Binding a craniofacial development protein 2-like target

An exposed beta strand poses a chemical problem: its backbone needs hydrogen-bond partners, while the side chains around it need neighbors of suitable shape and charge. This site, on the craniofacial development protein 2-like protein of Plakobranchus ocellatus, offers largely nonpolar strands bordered by charged residues. The binder is an 89-residue miniprotein. All structures and outcomes here are computed, and none has experimental confirmation.

Target sequence: MERMKLNILGLSEVRWKGAGKITSGGHEIIYSGETESEKGVGIIVDQAVTKAIKGYWALSDRVLLVKIAGKPVDLNIIQFYAPTANSNDEDLDKFYNDLDTAKTQCKSQDPLIIMGDFNAK

Starting binder: LRFEPDEETAERERVEVDGVTWEVITANARDLDDPDRPLAAVVATSSDGRERMPVIIYGRNFSRAERRELRRAFEANLGSNATPGVFYL

Predicted complex (target, then binder):
């Protein structure tokens, strides 16, 4: 069997309230966001992958975990959008804790993709 | 999330998108929290002080061809809030 090419697009500043999943234009969009926030994350995958989605976990509006079933192992995708360097310590601590929590929900034998945007400086 | 890039595999390229200069760095890496897991990373930083730093960390090393394809996808999306990924399963 030939290797399968997978296209994934991570989004930041998604302005859709709450967490959910939408099918649009041959793609699946998984999101966690706020309606009027500059926070929010999403993941877009090809619709051919949709049936393989085991679940998604919106740990916050800055960290989203999606698990995709595979053979012989599952694929884990974490999309993040980091706070700015000007953010208070509480917001920074929560973000990195949520990111660690998402990472620990992934089995060590399963491939892990961590993608996103460090809003650094 | 902590990782250490392998400078011997690091490839750096500068590209301009709409008057903004970006430096795109592709390297293999090590996960400092799980050193037995090979990683690859792509990071882009801009010259315009917007401080956006898109990153992909991928749980295996990239071949040279894979790094080029991912870097091209990264460059095509530098003017947006998107972080593209192209993976072979």

At the start, the binder's last strand pairs backbone to backbone with the target stretch from M4 to S12. Binder E69 forms a salt bridge with target K5, and binder D31 forms one with target K103. Every mutation is in the binder, and each variant is made from and compared with the current lead, initially the starting design.

Variant 1. Do R to Y at position 52, M to L at position 53 and Y to N at position 58 improve predicted binding? Result: No, a regression. In the lead, these residues of the binder's fifth strand only graze the target, R52 near D117 and F118, M53 near G116 and D117, and Y58 near L112. The variant cannot be placed reliably on the target, so contacts cannot show which mutation is responsible. The starting design remains the lead.

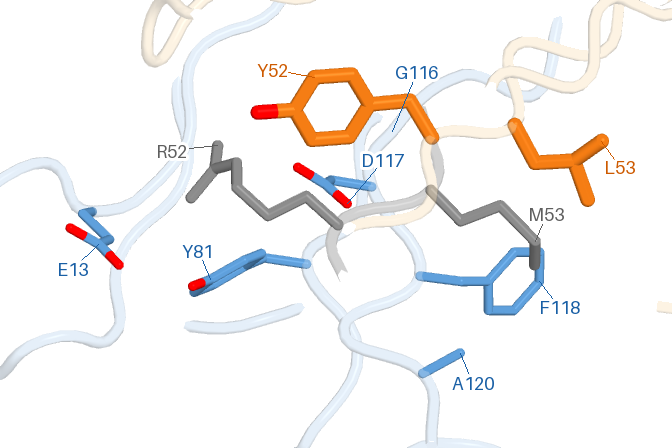
Binder M53L and R52Y, laid onto the earlier design's pose near target G116, D117 and F118, with old side chains gray, new ones orange and target residues blue. In every panel, a dashed line is a polar contact in that particular model; the description keeps to bonds found in a majority of the models.

Variant 2. How does a variant with R to E at position 52 and P to A at position 84 stack up against the current lead on predicted binding? Result: Far ahead of it. E52 makes a backbone hydrogen bond with target F118, and binder M53 settles against target D117. A84, like the proline, only brushes the target. Binder F87 trades target I8 for L75 and P111, and the bridge to target K103 disappears. Removing a positive charge near D117 may help, as may removing a proline from a strand, but the effects cannot be separated. Both mutations are carried forward.

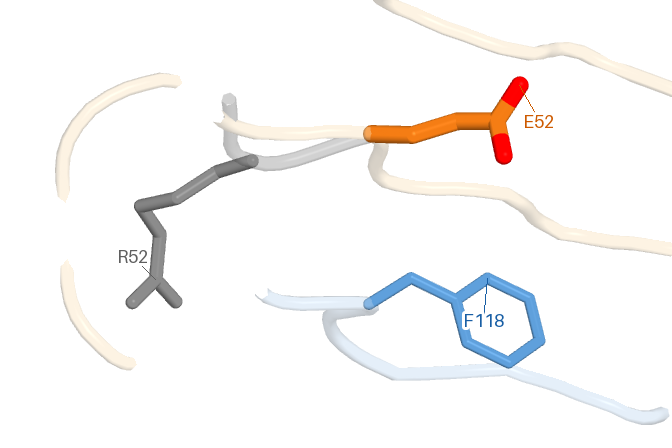
Binder R52E beside target F118, with the old binder laid onto the new pose.

Variant 3. Do R to E at position 50 and A to V at position 82 weaken or strengthen predicted binding? Result: Neither; it is steady. Loop residue 50 keeps its backbone bond to target A120 and adds backbone and side-chain contact with target K121. V82 rests on target L9 as alanine does. The added contacts bring no clear gain, and the lead stands.

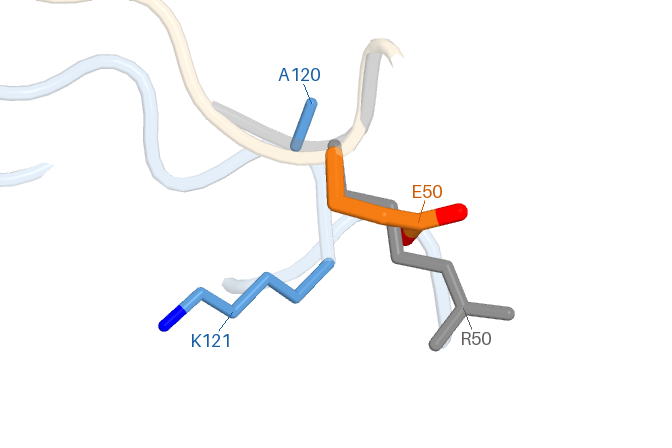
Binder R50E beside target A120 and K121.

Variant 4. Rate E to Q at position 52 with A to L at position 84: is the pair predicted to help, hurt or be neutral? Result: It hurts. Q52 retains the backbone bond to target F118, and L84 reaches target N7 and L9, where alanine makes little contact. The contacts do not explain the decline, although leucine may be too bulky here. Neither mutation is kept.

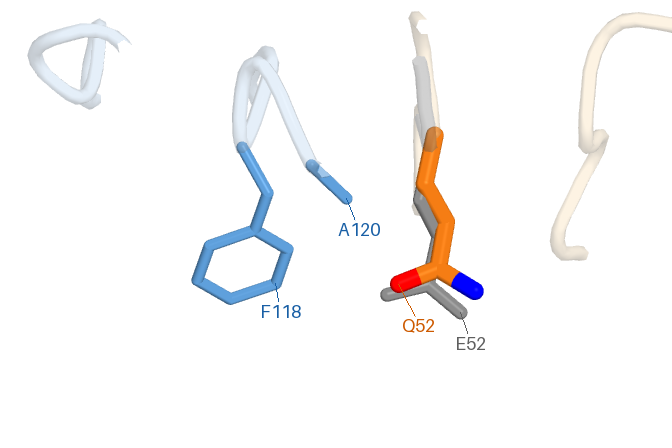
Binder E52Q near target F118 and A120.

Variant 5. Is a variant with R to H at position 50, E to Q at position 69 and V to R at position 86 expected to keep, gain or lose binding? Result: Likely to lose binding. H50 preserves the bond to target A120. However, Q69 gives up the salt bridge from the binder's helix to target K5, and R86, though hydrogen-bonded to target N7, puts a positive charge beside that same lysine. Replacing attraction with repulsion is a plausible cause. The lead is unchanged.

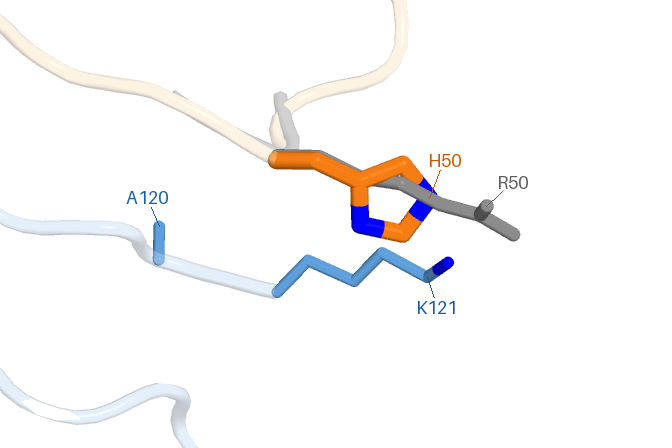
Binder R50H beside target A120 and K121.

Variant 6. Is predicted binding enhanced by L to G at position 39, E to R at position 51 and F to L at position 62? Result: Yes, enhanced. E51 holds a negative charge close to target D117, whereas R51 forms a salt bridge with it. Binder E52 also gains contact with target F118, and binder L89 with target L75. Positions 39 and 62 make no lasting target contact before or after, so the charge reversal is the likeliest explanation, though it is not tested alone. All three mutations enter the lead.

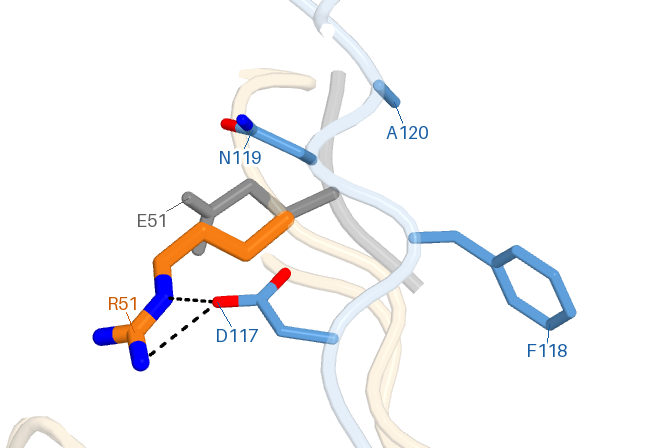
Binder E51R near target D117, F118, N119 and A120.

Variant 7. Do Y to N at position 58 and T to L at position 83 represent an improvement in predicted binding? Result: No, a step back. N58 keeps the backbone bond to target L112 but loses the ring's contact with target I114. L83 stays paired with target G10 and extends its reach from M115 to G116. Poorer nonpolar cover at 58 or crowding at 83 could be responsible. The lead stays.

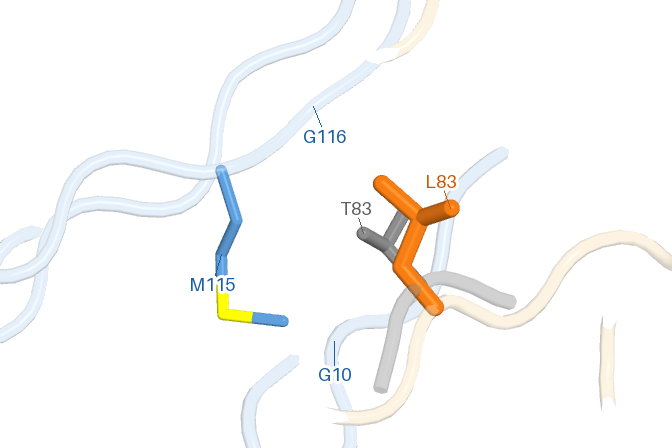
Binder T83L among target G10, M115 and G116.

Variant 8. Where do G to W at position 49 and T to Y at position 83 place the variant against the current lead on predicted binding? Result: Far behind it. The loop glycine skims target A120 and K121, while tryptophan finds no stable partner. Y83 spreads beyond target G10 and M115 to L11, S12, Q79, G116 and D117. More contact need not mean a better fit: the ring may wedge between target strands, or the loop may need glycine's flexibility. Both mutations are dropped.

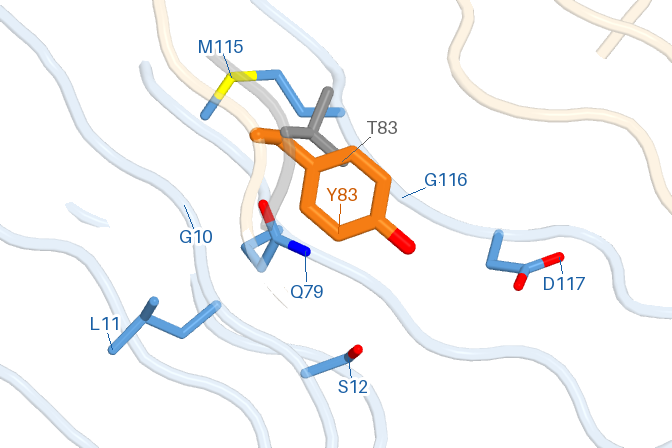
Binder T83Y among target G10, L11, S12, Q79, M115, G116 and D117.

Variant 9. Is binding predicted to weaken or strengthen with R to A at position 50 and R to E at position 60? Result: It weakens. In the binder's loop at 60, glutamate turns a like-charge encounter with target R3 into a salt bridge. A50, however, loses the backbone bonds to target A120 and K121 and merely brushes N119. That loss may outweigh the new charge pair. The lead holds.

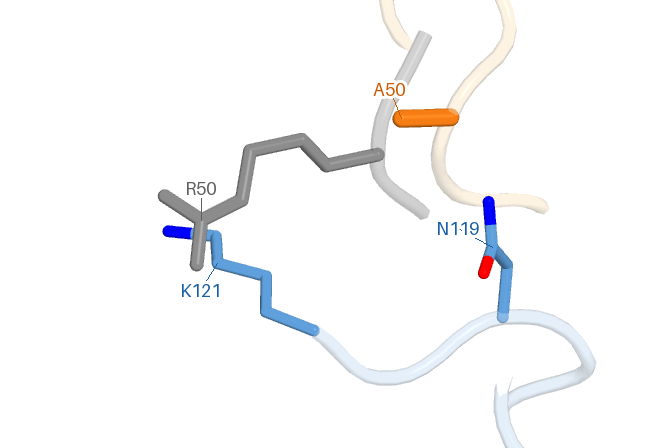
Binder R50A near target N119 and K121.

Variant 10. Rate the predicted effect of R to L at position 51 with E to K at position 66: helpful, harmful or neutral? Result: Neutral. L51 gives up the salt bridge to target D117 and lightly touches F118, N119 and A120. K66, in the helix, gives up a bridge to target R3. The contacts do not explain why this costs so little, but neither bridge appears indispensable. The lead is retained.

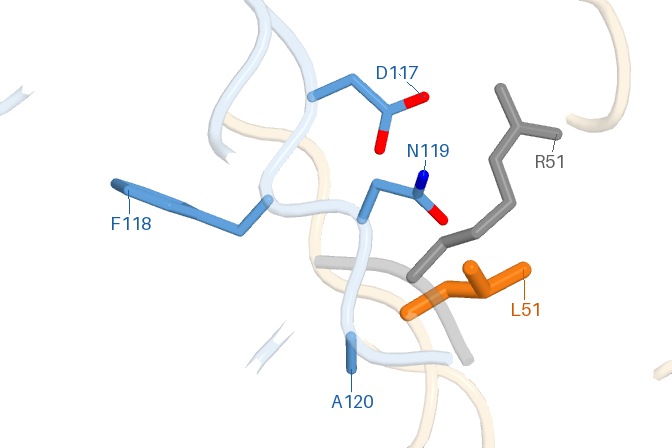
Binder R51L near target D117, F118, N119 and A120.

Variant 11. Should R to L at position 37, R to M at position 51 and L to R at position 89 be expected to keep, gain or lose binding? Result: Likely to lose a great deal. L37 cannot make arginine's hydrogen bonds to the backbone of target S108 and D110, and M51 leaves target D117. R89 stays paired with target M4 and bonds to the backbone of A69, but loses L75. A charge may suit this largely nonpolar patch poorly, though the blame cannot be divided. None is kept.

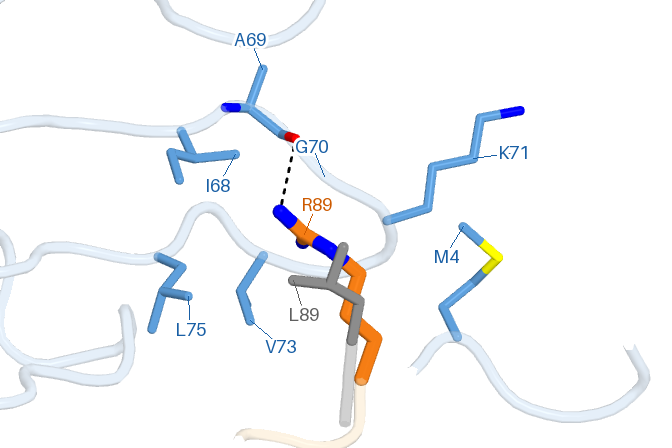
Binder L89R near target M4, I68, A69, G70 and L75.

Variant 12. Do R to I at position 51 and R to N at position 60 enhance predicted binding? Result: No, it is greatly diminished. N60 replaces repulsion from target R3 with a hydrogen bond. I51 loses the bridge to target D117, and neighboring binder R50 loses its backbone bond to target A120. Since leucine is tolerated in variant 10, disturbed local pairing may matter more than the missing charge alone. The lead is unchanged.

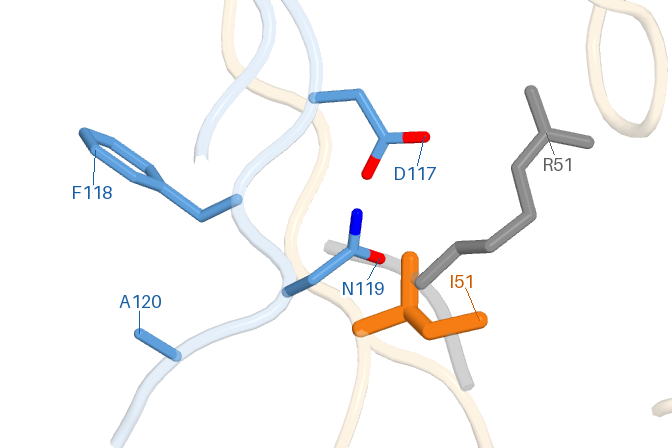
Binder R51I near target D117, F118, N119 and A120.

Variant 13. Are R to F at position 51 and E to Y at position 69 predicted to improve binding? Result: No, a large regression. The bridges to target D117 and K5 both vanish, and the rings offer little in return: F51 grazes target A120, and Y69 grazes target K5 and N7. Together with variant 5, this suggests that K5 is best met by an acid. The lead stands.

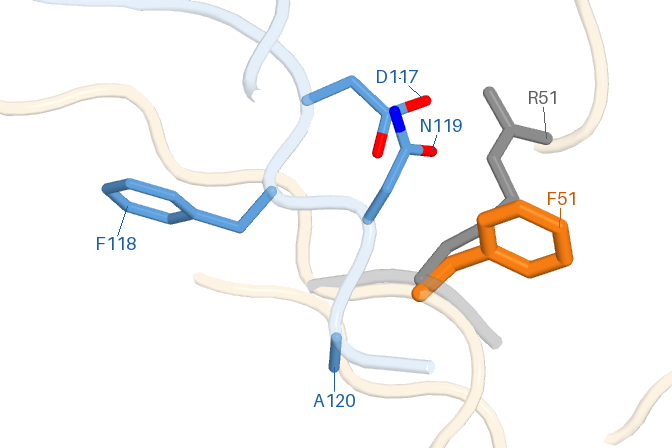
Binder R51F near target D117, F118, N119 and A120.

Variant 14. How do Y to N at position 58 and Y to F at position 88 compare with the current lead on predicted binding? Result: Behind it. N58 keeps its backbone bond but no longer lies against target L112 or I114. F88 holds target K5 and loses R3. A new bridge from binder D33 to target K103 does not make up the difference. Every variant carrying N58 falls behind, which points to the tyrosine's value without isolating it. Both mutations are discarded.

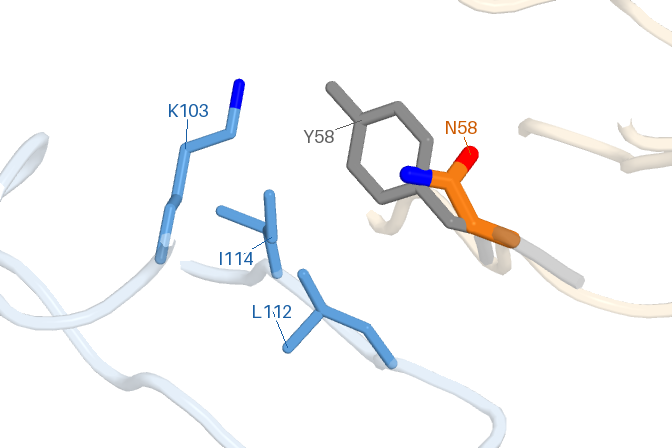
Binder Y58N near target K103, L112 and I114.

Variant 15. Would R to D at position 37 and E to Y at position 52 weaken or strengthen modelled binding? Result: Neither; it holds level. D37 loses arginine's bonds to target S108 and D110, so these seem dispensable here. Y52 matches glutamate's backbone bond and side-chain contact with target F118, suggesting that this position needs strand pairing more than negative charge. The lead stays.

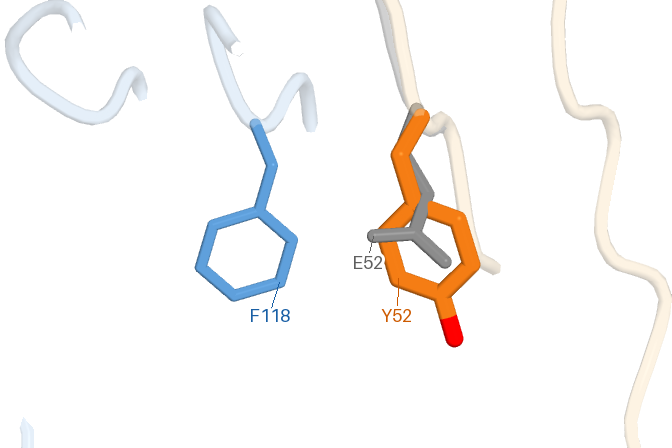
Binder E52Y beside target F118.

Variant 16. Rate G to R at position 85 with L to F at position 89: is the prediction that they help, hurt or are neutral? Result: They hurt. R85 bonds to target N7 but loses glycine's backbone bond to target I8. F89 leaves target M4 and L75 for R3, and binder F87 loses its backbone bond to target L6. Much of the last strand comes unpaired, plausibly because there is no room for a large side chain at 85. The pair is not carried forward.

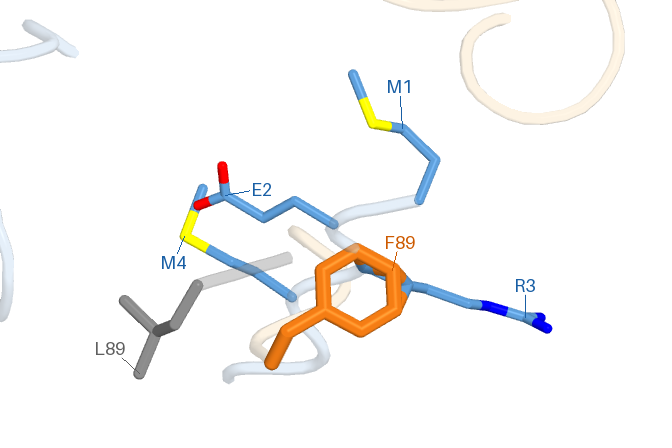
Binder L89F near target M1, E2, R3 and M4, with the old binder laid onto the new pose.

Variant 17. With R to M at position 50 and R to Q at position 60, is the design expected to keep, gain or lose binding? Result: Likely to keep it. M50 lets go of target K121 but retains the backbone bond to A120 that alanine loses in variant 9. Q60 removes the like charge near target R3, with no clear net benefit. The lead is retained.

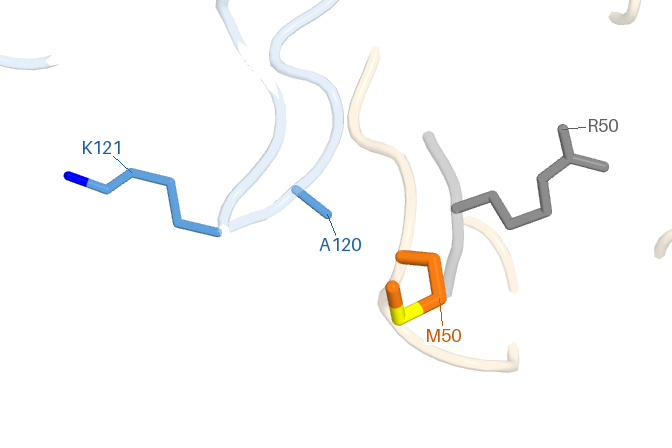
Binder R50M beside target A120 and K121.

Variant 18. Is modelled binding enhanced by D to S at position 36 and L to F at position 89? Result: Yes, enhanced. Loop position 36 makes no lasting target contact either way. F89 keeps the backbone bond to target M4 and contact with L75, and its ring also reaches target I68 and G70. Fuller cover of this nonpolar patch probably explains the gain, though S36 may contribute. The contrast with variant 16 suggests that the ring helps only when its strand stays paired. Both mutations are carried forward.

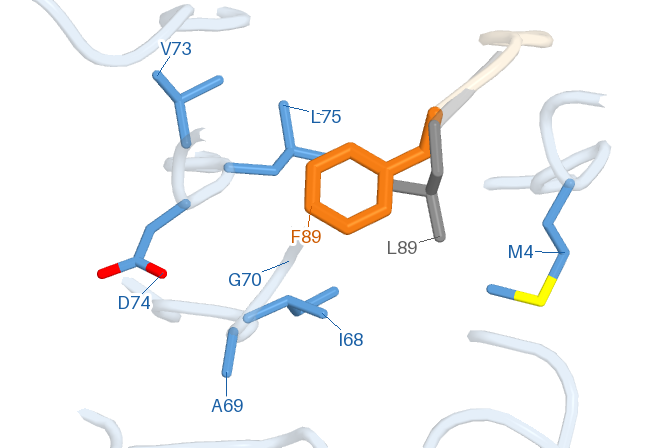
Binder L89F among target M4, I68, G70 and L75.

Variant 18 is the best design overall, predicted to bind far better than the start, with a confidently modelled interface. It carries S36, G39, R51, E52, L62, A84 and F89.

Final binder: LRFEPDEETAERERVEVDGVTWEVITANARDLDDPSRPGAAVVATSSDGRREMPVIIYGRNLSRAERRELRRAFEANLGSNATAGVFYF

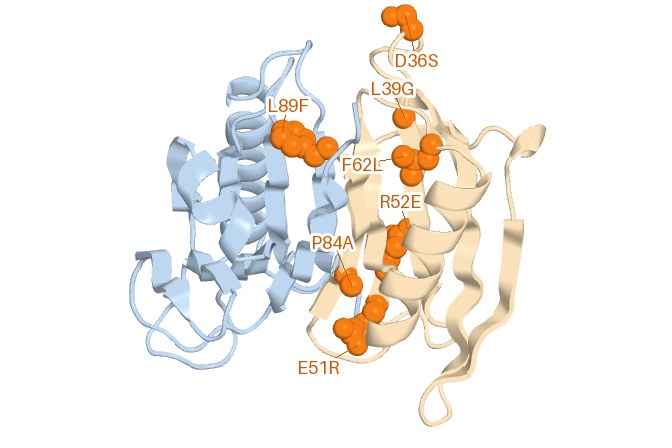
The final complex, with the target pale blue, the binder pale orange and side chains that differ from the start shown as orange spheres.

Above all, the predictions favor a binder that pairs along two stretches of target backbone. Binder positions 81, 83, 85, 87 and 89 follow the target from S12 to M4, while positions 50, 52, 54, 56 and 58 follow it from K121 to L112. The preferred side chains are small at 83, 84 and 85 (threonine, alanine and glycine) and aromatic at 58, against target L112 and I114, and at 89, against target I68 and L75. Binder F87, never varied, covers target L75, P111 and I113.

Among charges, the predictions favor an acid at binder position 69 for target K5 and arginine at 51 for target D117, although leucine at 51 is tolerated in one pairing. Positions 50 and 52 accept varied side chains provided their backbone bonds survive. Because mutations always arrive together, each preference is an inference. The predictions argue against bulk at 83 to 85, asparagine at 58, arginine at 89, like charges beside target K5 or D117, and extra side-chain contact gained at the expense of strand pairing.